# An antibody against a glutamate-rich patch of a DUF2190 family protein

A glutamate flanked by two more glutamates was the most distinctive residue of this site on a DUF2190 family protein. The acidic run lay in a loop, with a tyrosine and several short strands nearby. The binder was an antibody Fv of 241 residues. Binding was never measured; every structure and outcome here came from a structure prediction model.

Target sequence: MAKAAYYQKADVIDYTNTGEAIGYHDVVVMGSLVGVAEEEIASNTTGAVAIVGAYSLPTDAADITVGMPVYWDASSGKAVKENSGSLPCAGVAVGASASGSVPVKLNVLSAVAG

Starting antibody: VH: QVQLVQSGAEVKKPGSSVKVSCKASGGTFEGRRLSWVRQAPGQGLEWMGWILIGHDRTNYAQKFQGRVIITADESSNTAYMELNSLKSEDTAVYYCAKTLKKKKKIGGKKDFDINVIWGQGTMVTVSS VL: DIVLTQTPLSLPVSLGDQASISCRSSQSLDDINGNNNLHWYLQKPGQSPKLLIYKVSNRASGVPDRFSGSGSGTDFTLKISRVEAEDLGVYFCSQVTQSNRWTFGAGTKLELK

Here is the predicted structure of the unmutated complex.
């Protein structure tokens, strides 16, 4: 019988970057996953991307509160409150937005797919 | 400029353990990967493993699996390498090393200039 | 495990000579995208290693242009066009896997005749 085998804890994954260079703490969209680079990842190299943990993300929204879903808008480089149907969910706010940022726990699945 | 400063030299007996520290200081600490490498006298370099500081993630060379423990204290920017069940062939200089990347355009695209900073090394001598 | 074999292990030179150091891997270092994470270090007596060349042919910051790297697949070369006194020491090739594991060649000692 086919069975699952342990792979890794996956708080941080190995991501092979086929695009432009990724800077330390850049937000990385990987299909439905939203991660944060834990090192600089040059073009065509593999580096560490966190997919678990809470990270302070830039936002223009002043009214985000604990428990709200937060989406990543790569075109603006900002976390946003609204899912326009095409944005990946970064996770859930674990603190209020303040001073242009919001702490978000990554990949806490809201039940809503875009 | 980030610098890696290691703990001082140690003399150990066979069968004991050693724990070497590596503290990052003097600049912005970017990137969480840090490696340990050793060099026996007159010999080449051996990679021992890496840690992602702040995460429960390590990777060890098979030669050291079961004897090496790499840990870190993120709040103090300090990593540690502990080597157990020491033998005379473990006499070596032990280095911590970290890749630094500085943003640069290469061929008209954004990428990084790469450097690797090394700690000053810690001599561990294992003798009867 | 990947094995890196350097030749020669000792390279006696006179100042001003050209020098060439070879690194051969036990398996291709080309990744699926054609990239190689083969690097070169210089270690001077009593010092920590210093990165010279990264990803086959890129000079690290501050490395003089008399150093050049080339190669692909299993065969890689470091060249020094005119050896100067500060170039003496041990040269290591190194490769880095996708899981960021490092391996090193045994080293090539560049020394005066």
């Amino acid at each position: 019988m086919a069975k699952a085998a342990y792979y890794q804890k996956a708080d941080v994954i190995d991501y092979t970057n086929t695009g432009e260079a990724i800077g330390y703490h850049d937000v990385v969209v990987m299909g439905s996953l939203v991660g944060v680079a834990e090192e600089e990842i040059a073009s065509n190299t593999t580096g560490a991307v966190a997919i678990v943990g809470a990270y302070s993300l830039p936002t223009d929204a002043a009214d985000i509160t604990v428990g709200m879903p937060v989406y990543w808008d790569a075109s603006s480089g900002k976390a946003v409150k609204e899912n326009s149907g095409s944005l990946p969910c970064a996770g859930v706010a674990v603190g209020a937005s303040a001073s242009g940022s919001v702490p978000v726990k990554l990949n806490v699945l809201s039940a809503v797919a875009g | 400029q980030v610098q890696l400063v290691q703990s001082g030299a140690e003399v150990k007996k066979p069968g004991s353990s050693v724990k070497v520290s590596c503290k990052a200081s003097g600049g912005t600490f970017e990137g969480r990967r840090l490696s340990w490498v050793r060099q026996a006298p007159g010999q080449g370099l051996e990679w021992m493993g890496w840690i992602l500081i702040g995460h429960d993630r390590t990777n060890y060379a098979q030669k050291f699996q079961g004897r090496v423990i790499i840990t870190a204290d993120e709040s103090s920017n300090t990593a540690y390498m502990e080597l157990n069940s020491l033998k005379s062939e473990d006499t070596a200089v032990y280095y911590c090393a970290k890749t630094l990347k500085k943003k640069k355009k290469i061929g008209g695209k954004k990428d990084f200039d790469i450097n690797v900073i090394w700690g000053q090394g810690t001599m561990v001598t294992v003798s009867s | 495990d990947i094995v890196l074999t350097q030749t020669p292990l000792s390279l006696p030179v006179s100042l001003g000579d050209q020098a060439s150091i070879s690194c051969r891997s036990s398996q291709s270092l080309d990744d699926i995208n054609g990239n190689n994470n083969l690097h070169w270090y210089l270690q001077k007596p009593g010092q920590s290693p210093k990165l010279l060349i990264y990803k086959v042919s890129n000079r690290a910051s501050g490395v003089p242009d008399r150093f050049s790297g080339s190669g692909s697949g299993t065969d890689f070369t470091l060249k020094i066009s005119r050896v100067e006194a500060e170039d003496l020491g041990v040269y290591f090739c190194s490769q880095v896997t996708q899981s960021n594991r490092w391996t090193f060649g045994a080293g090539t000692k560049l020394e005066l005749k």

Antibody residues are marked HC (heavy chain) or LC (light chain), and unmarked residues belong to the target. Numbering runs sequentially along each chain rather than following an antibody scheme. Each variant was built on, and compared with, the best design so far, called the template.

In the starting model, HC Arg32 and HC Arg33 formed salt bridges with Glu38 and Glu39, and HC Glu30 lay against Tyr24. CDR-H2 covered Val12 and reached Asp14. In CDR-H3, HC Lys101 met Glu40, while HC Phe112 rested on Ala21, Ile22, Glu40, Ile41 and Ala42. The light chain touched Asn44.

## The Asp14 edge and the Ala21 surface

HC Arg57Pro + LC Asn100Lys was expected to neither help nor hurt, and the template stayed. The arginine had made a salt bridge with Asp14 and a hydrogen bond to the Val12 backbone, whereas proline only grazed Val12. In CDR-L3, lysine turned glancing contacts with Glu39 and Thr46 into a hydrogen bond to the Thr46 backbone. A loss and a gain may have cancelled, or neither may have mattered much.

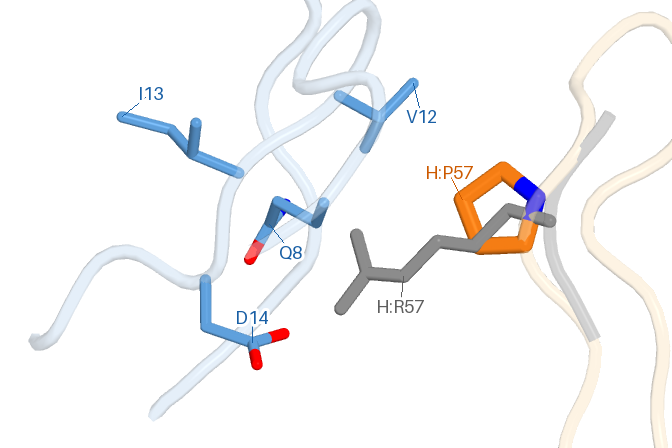
HC Arg57Pro near Val12 and Asp14, with the old side chain gray, the new one orange and target residues blue. Here and below, any dashes link polar atoms that lie close in one sampled model; the text counts only contacts that most of the models share.

HC Phe112Asp + LC Asn37Asp was expected to be a weaker binder and was dropped. The model could not place it reliably, so its contacts were unknown. Aspartate replaced both the ring beside Glu40 and a CDR-L1 asparagine that had brushed Thr45. Losing nonpolar surface while adding negative charge against an acidic site was a plausible cause.

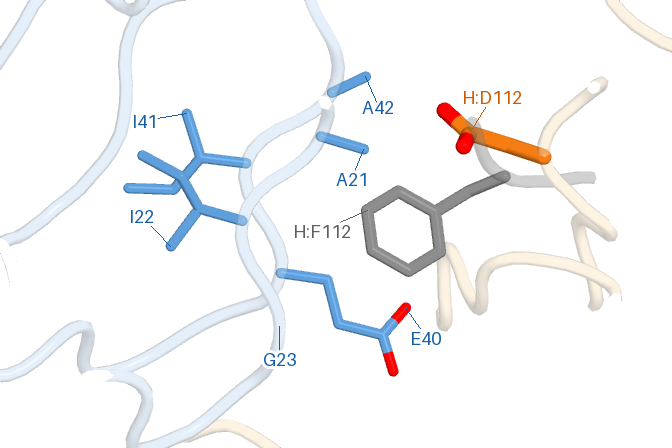
HC Phe112Asp beside Ala21, Ile22, Glu40, Ile41 and Ala42.

## Around Tyr24 and Glu40

For HC Gly31Ser, the predicted effect was positive, and this variant became the template. Glycine in CDR-H1 had only skimmed Tyr24, Glu38 and Glu39. Serine settled against Tyr24 and Glu39, and neighbouring HC Glu30 gained a backbone hydrogen bond to Tyr24, although HC Phe112 lost touch with Ile22. A small side chain probably filled spare room and steadied the loop, since serine permits fewer backbone conformations than glycine.

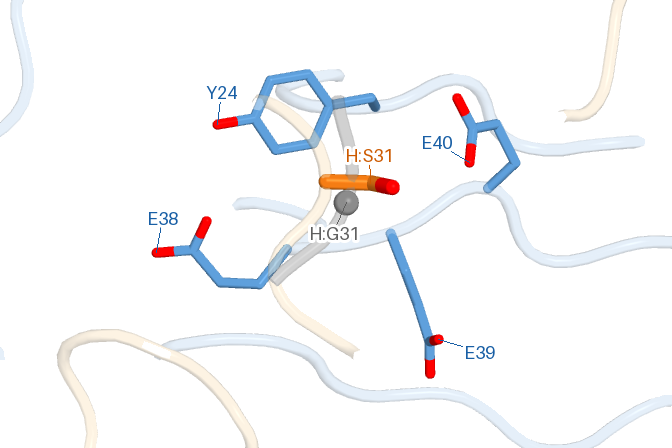
HC Gly31Ser with Tyr24, Glu38, Glu39 and Glu40.

HC Lys101Tyr + HC Lys110Asn was expected to help, and both substitutions were kept. Tyrosine gave up the lysine's hydrogen bond to the Glu40 backbone but still lay against that residue. HC Asn110 lightly touched Glu20 and Ala21, where lysine had grazed only Ala21, and HC Phe112 regained Ile22. Neither lysine had formed a salt bridge, so their charges may have been dispensable even on this acidic target. The benefit could not be assigned to either substitution alone.

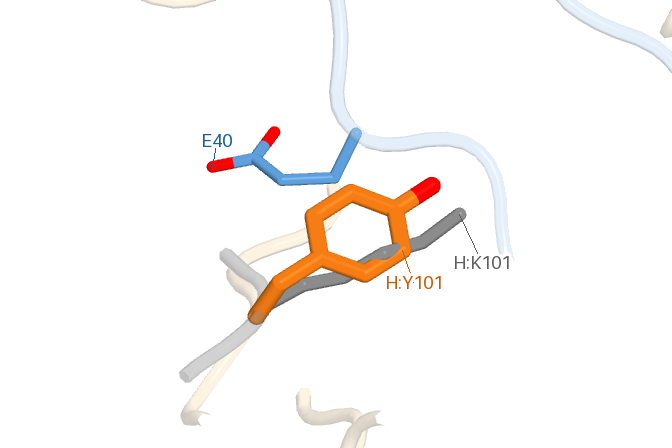
HC Lys101Tyr next to Glu40.

## The light chain at Asn44 and Thr46

LC Asp31Ser + LC Asn100His was expected to be a stronger binder and became the next template. The CDR-L1 aspartate had brushed Asn44, and serine made no lasting contact. Histidine preserved a hydrogen bond to the Thr46 backbone that LC Asn100 had by then acquired. The clearest gain was nearby, where LC Gln98 formed hydrogen bonds to the backbones of Asn44 and Thr46 and to the Thr46 side chain.

The pair may have seated CDR-L3 better, or benefited from shedding a negative charge. In this template HC Arg32 lost a hydrogen bond to Tyr24 and HC Arg33 fitted less closely against Glu39, while HC Ser31 hydrogen-bonded to Glu40 and HC Asn110 to Glu20.

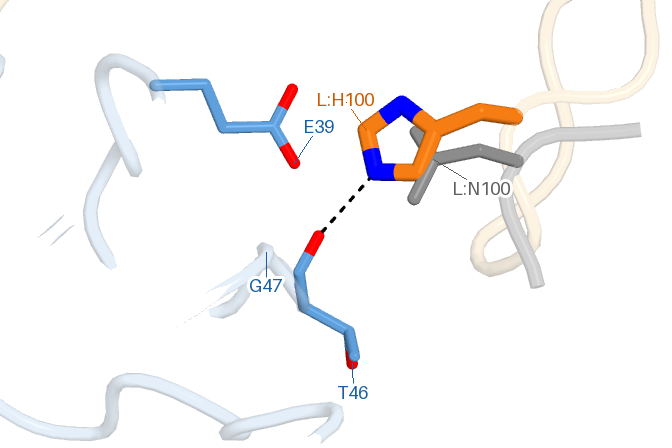
LC Asn100His with Glu39, Thr46 and Gly47.

## CDR-H2 over Val12

The predicted effect of HC His55Asp + HC Arg57Tyr was strongly negative, so the template was retained. Histidine had contacted Val12 and Glu38 and hydrogen-bonded to the latter. Aspartate bonded instead to Gln8 and the Ala10 backbone, perhaps repelled by Glu38. Tyrosine merely brushed Gln8 and Asp14, without the arginine's salt bridge or backbone bond, and distant contacts with Glu20, Glu40 and Ala42 also disappeared. Because HC Arg57 had been replaced earlier without net cost, suspicion fell on position 55, though neither variant isolated a substitution.

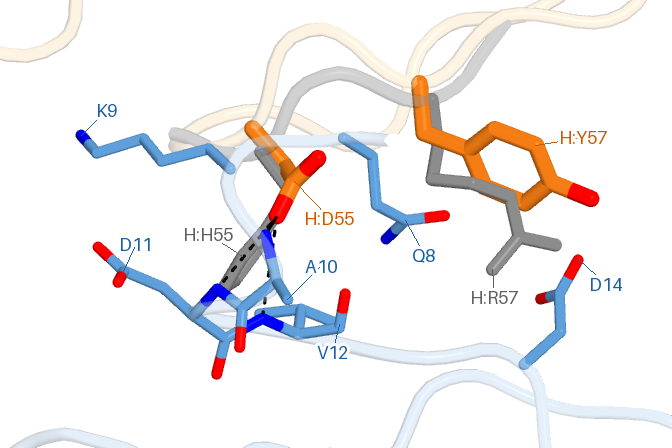
HC His55Asp + HC Arg57Tyr near Gln8, Ala10, Val12 and Asp14, with the old binder laid onto the new pose.

## CDR-H1 and CDR-H3 around the acidic loop

HC Glu30Phe + HC Phe112Ile was expected to hurt considerably and was discarded. HC Phe30 still leaned on Tyr24, but the backbone hydrogen bond was gone. HC Ile112 reached Ala21 and Ala42 while missing Ile22 and Glu40, suggesting that a branched side chain could not span the surface covered by a flat ring. A new salt bridge from HC Lys103 to Asp26 did not compensate.

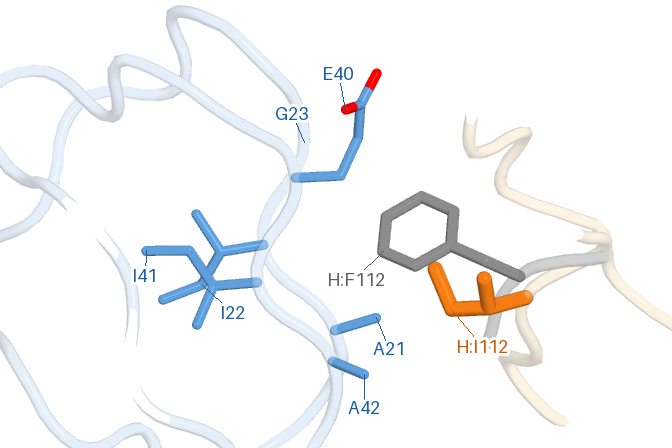
HC Phe112Ile beside Ala21, Ile22, Glu40 and Ala42.

HC Ser31Ile + HC Arg32Lys was expected to be a much weaker binder and was set aside. Isoleucine traded the serine's hydrogen bond to Glu40 for contact with Tyr24, which HC Glu30 lost. Arginine had held Glu38 through a salt bridge, close packing and a backbone-to-backbone hydrogen bond, whereas lysine paired with Glu40 instead. Keeping the positive charge thus did not preserve the geometry, and added CDR-H3 contacts with Glu20 and Ala21 did not make up the difference.

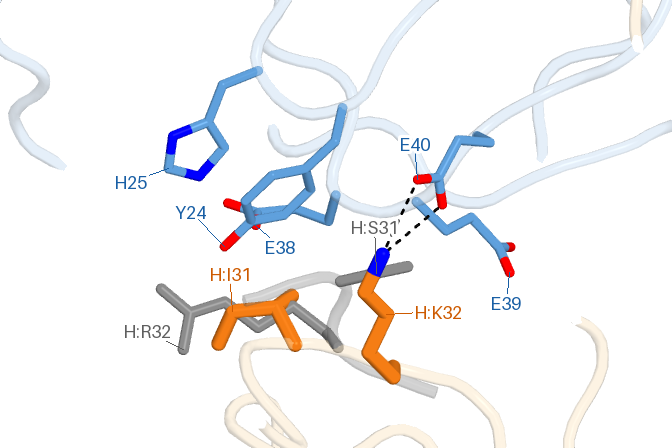
HC Ser31Ile + HC Arg32Lys with Tyr24, Glu38, Glu39 and Glu40.

For HC Asn110Tyr, the predicted effect was about neutral, leaving the template unchanged. The hydrogen bond to Glu20 gave way to faint contacts with Glu20 and Ala21, while HC Arg32 recovered its bond to Tyr24. This position appeared tolerant, and the Glu20 bond nonessential.

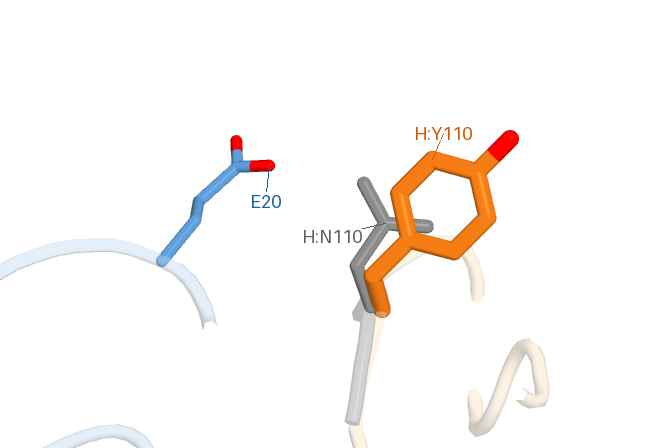
HC Asn110Tyr near Glu20.

HC Arg32Gln + HC Arg33Ser was expected to hurt greatly and was not kept. Glutamine left Glu38 to lie against and hydrogen-bond with Tyr24, and serine offered Glu39 a hydrogen bond in place of a salt bridge. HC Glu30 lost its bond to Tyr24 and came close to the like-charged Glu40. Neutral polar groups apparently could not replace the arginine pair in positioning CDR-H1.

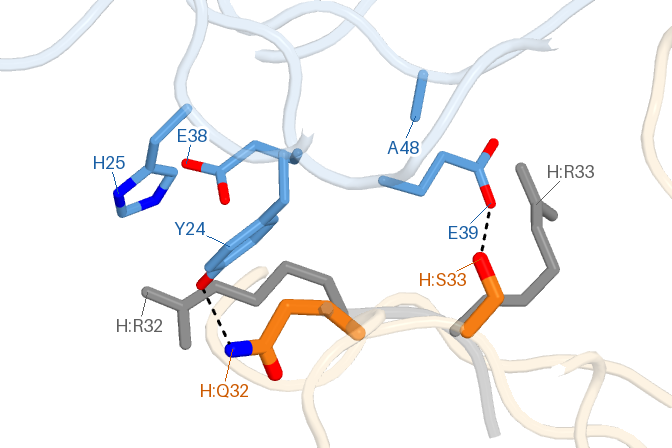
HC Arg32Gln + HC Arg33Ser with Tyr24, Glu38 and Glu39.

For HC Arg33Trp + HC Phe112Ile, the predicted effect was large and negative, and the template stood. No dependable bound arrangement emerged, so no new contacts could explain the result. Tryptophan removed the charge that had paired with Glu39, and isoleucine again removed the ring; either or both could have been responsible.

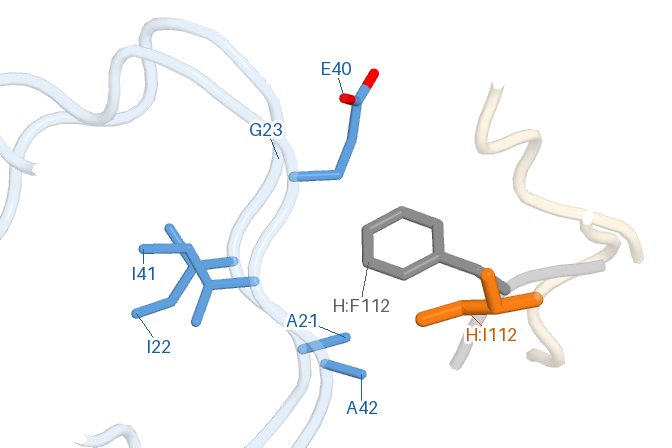
HC Phe112Ile near Ala21, Ile22, Glu40 and Ala42, with the variant laid onto the earlier design's pose.

HC Glu30Arg + HC Arg32Ser was expected to be a far weaker binder and was also dropped. The original residues had held Tyr24 and Glu38, but neither replacement kept a stable contact. HC Ser31 shifted from Glu40 to Tyr24 and the Glu38 backbone, and CDR-H2 lost contacts with Val12 and Ala48. Although the pair raised the net positive charge, placement of that charge seemed to matter more.

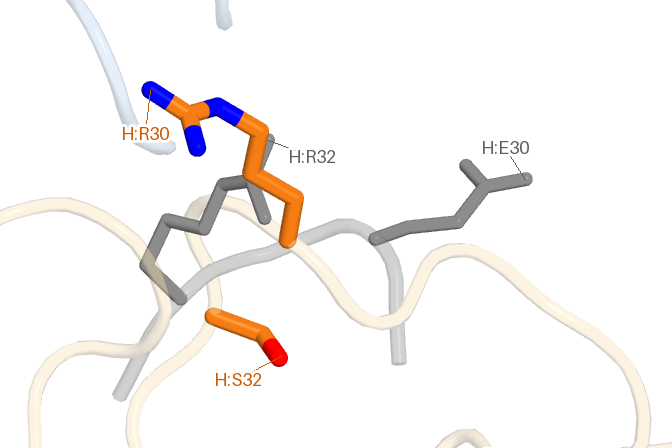
HC Glu30Arg + HC Arg32Ser, with the old binder laid onto the new pose and no target residue close enough to be drawn.

HC Ser31Ile + LC His100Gln was expected to hurt substantially and was not carried forward. Glutamine kept the bond to the Thr46 backbone, but isoleucine lost the bond to Glu40 and found no consistent partner. HC Glu30 left Tyr24, and HC Arg32 lost its backbone bond to Glu38 while pairing with Glu40. Similar disruption in both HC Ile31 variants suggested that this branched side chain distorted CDR-H1, though it was never tested alone.

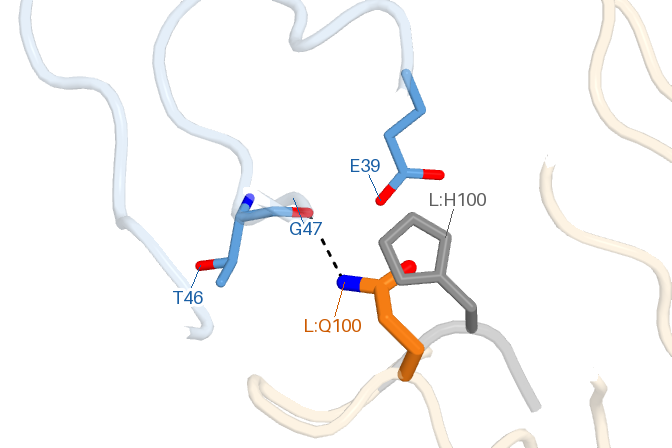
LC His100Gln with Glu39, Thr46 and Gly47.

For HC Phe112Arg, the predicted effect was negative, so phenylalanine stayed. Arginine formed a salt bridge with Glu40 but gave up the packing across Ala21, Ile22 and Ala42, and HC Ser31 lost its bond to Glu40. This single substitution suggested that broad nonpolar contact was worth more here than a charge pair.

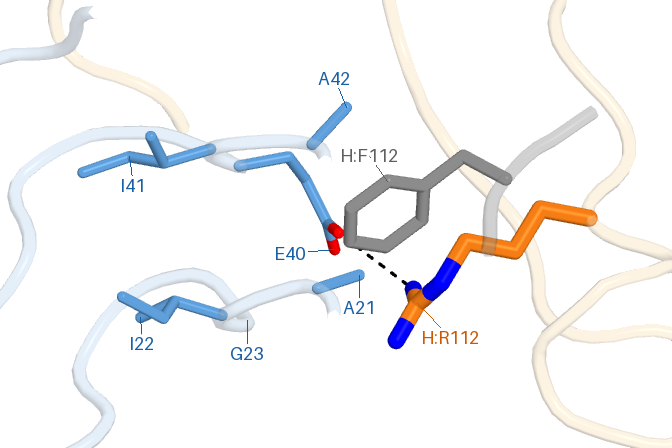
HC Phe112Arg beside Ala21, Ile22, Glu40 and Ala42.

## The whole interface

The best design carried HC Gly31Ser + HC Lys101Tyr + HC Lys110Asn + LC Asp31Ser + LC Asn100His. It was expected to be a much stronger binder than the starting antibody, and its interface was modelled with confidence.

Final antibody: VH: QVQLVQSGAEVKKPGSSVKVSCKASGGTFESRRLSWVRQAPGQGLEWMGWILIGHDRTNYAQKFQGRVIITADESSNTAYMELNSLKSEDTAVYYCAKTLYKKKKIGGKNDFDINVIWGQGTMVTVSS VL: DIVLTQTPLSLPVSLGDQASISCRSSQSLDSINGNNNLHWYLQKPGQSPKLLIYKVSNRASGVPDRFSGSGSGTDFTLKISRVEAEDLGVYFCSQVTQSHRWTFGAGTKLELK

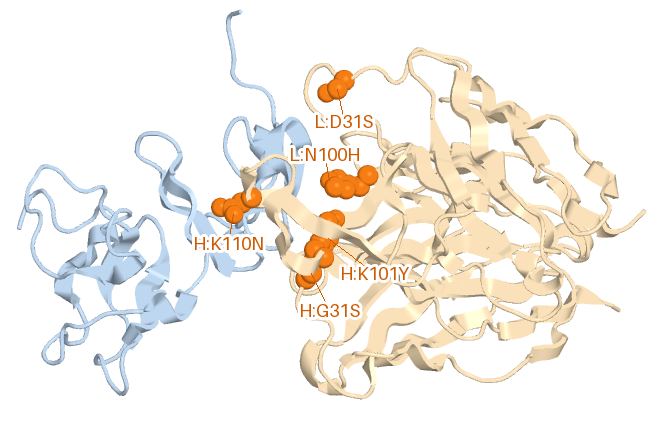
The final complex, with the target pale blue, the binder pale orange and side chains that differ from the start as orange spheres.

The predictions favored arginines at HC 32 and HC 33, facing Glu38 and Glu39, and a small polar serine at HC 31 beside Glu40. They also favored keeping HC Glu30 against Tyr24 and a flat aromatic ring at HC 112 over Ala21, Ile22 and Ala42. Support came from HC His55 at Val12 and Glu38, HC Tyr101 at Glu40, and the hydrogen-bond donors LC Gln98 and LC His100 along the Asn44 to Thr46 backbone. HC 110 appeared to allow some freedom.

The predictions disfavored bulk at HC 31, aspartate at HC 55, and replacing the CDR-H1 arginines or HC Phe112, although most of that evidence came from paired substitutions. Even on this acidic target, they favored positive charge at particular positions over simply adding more.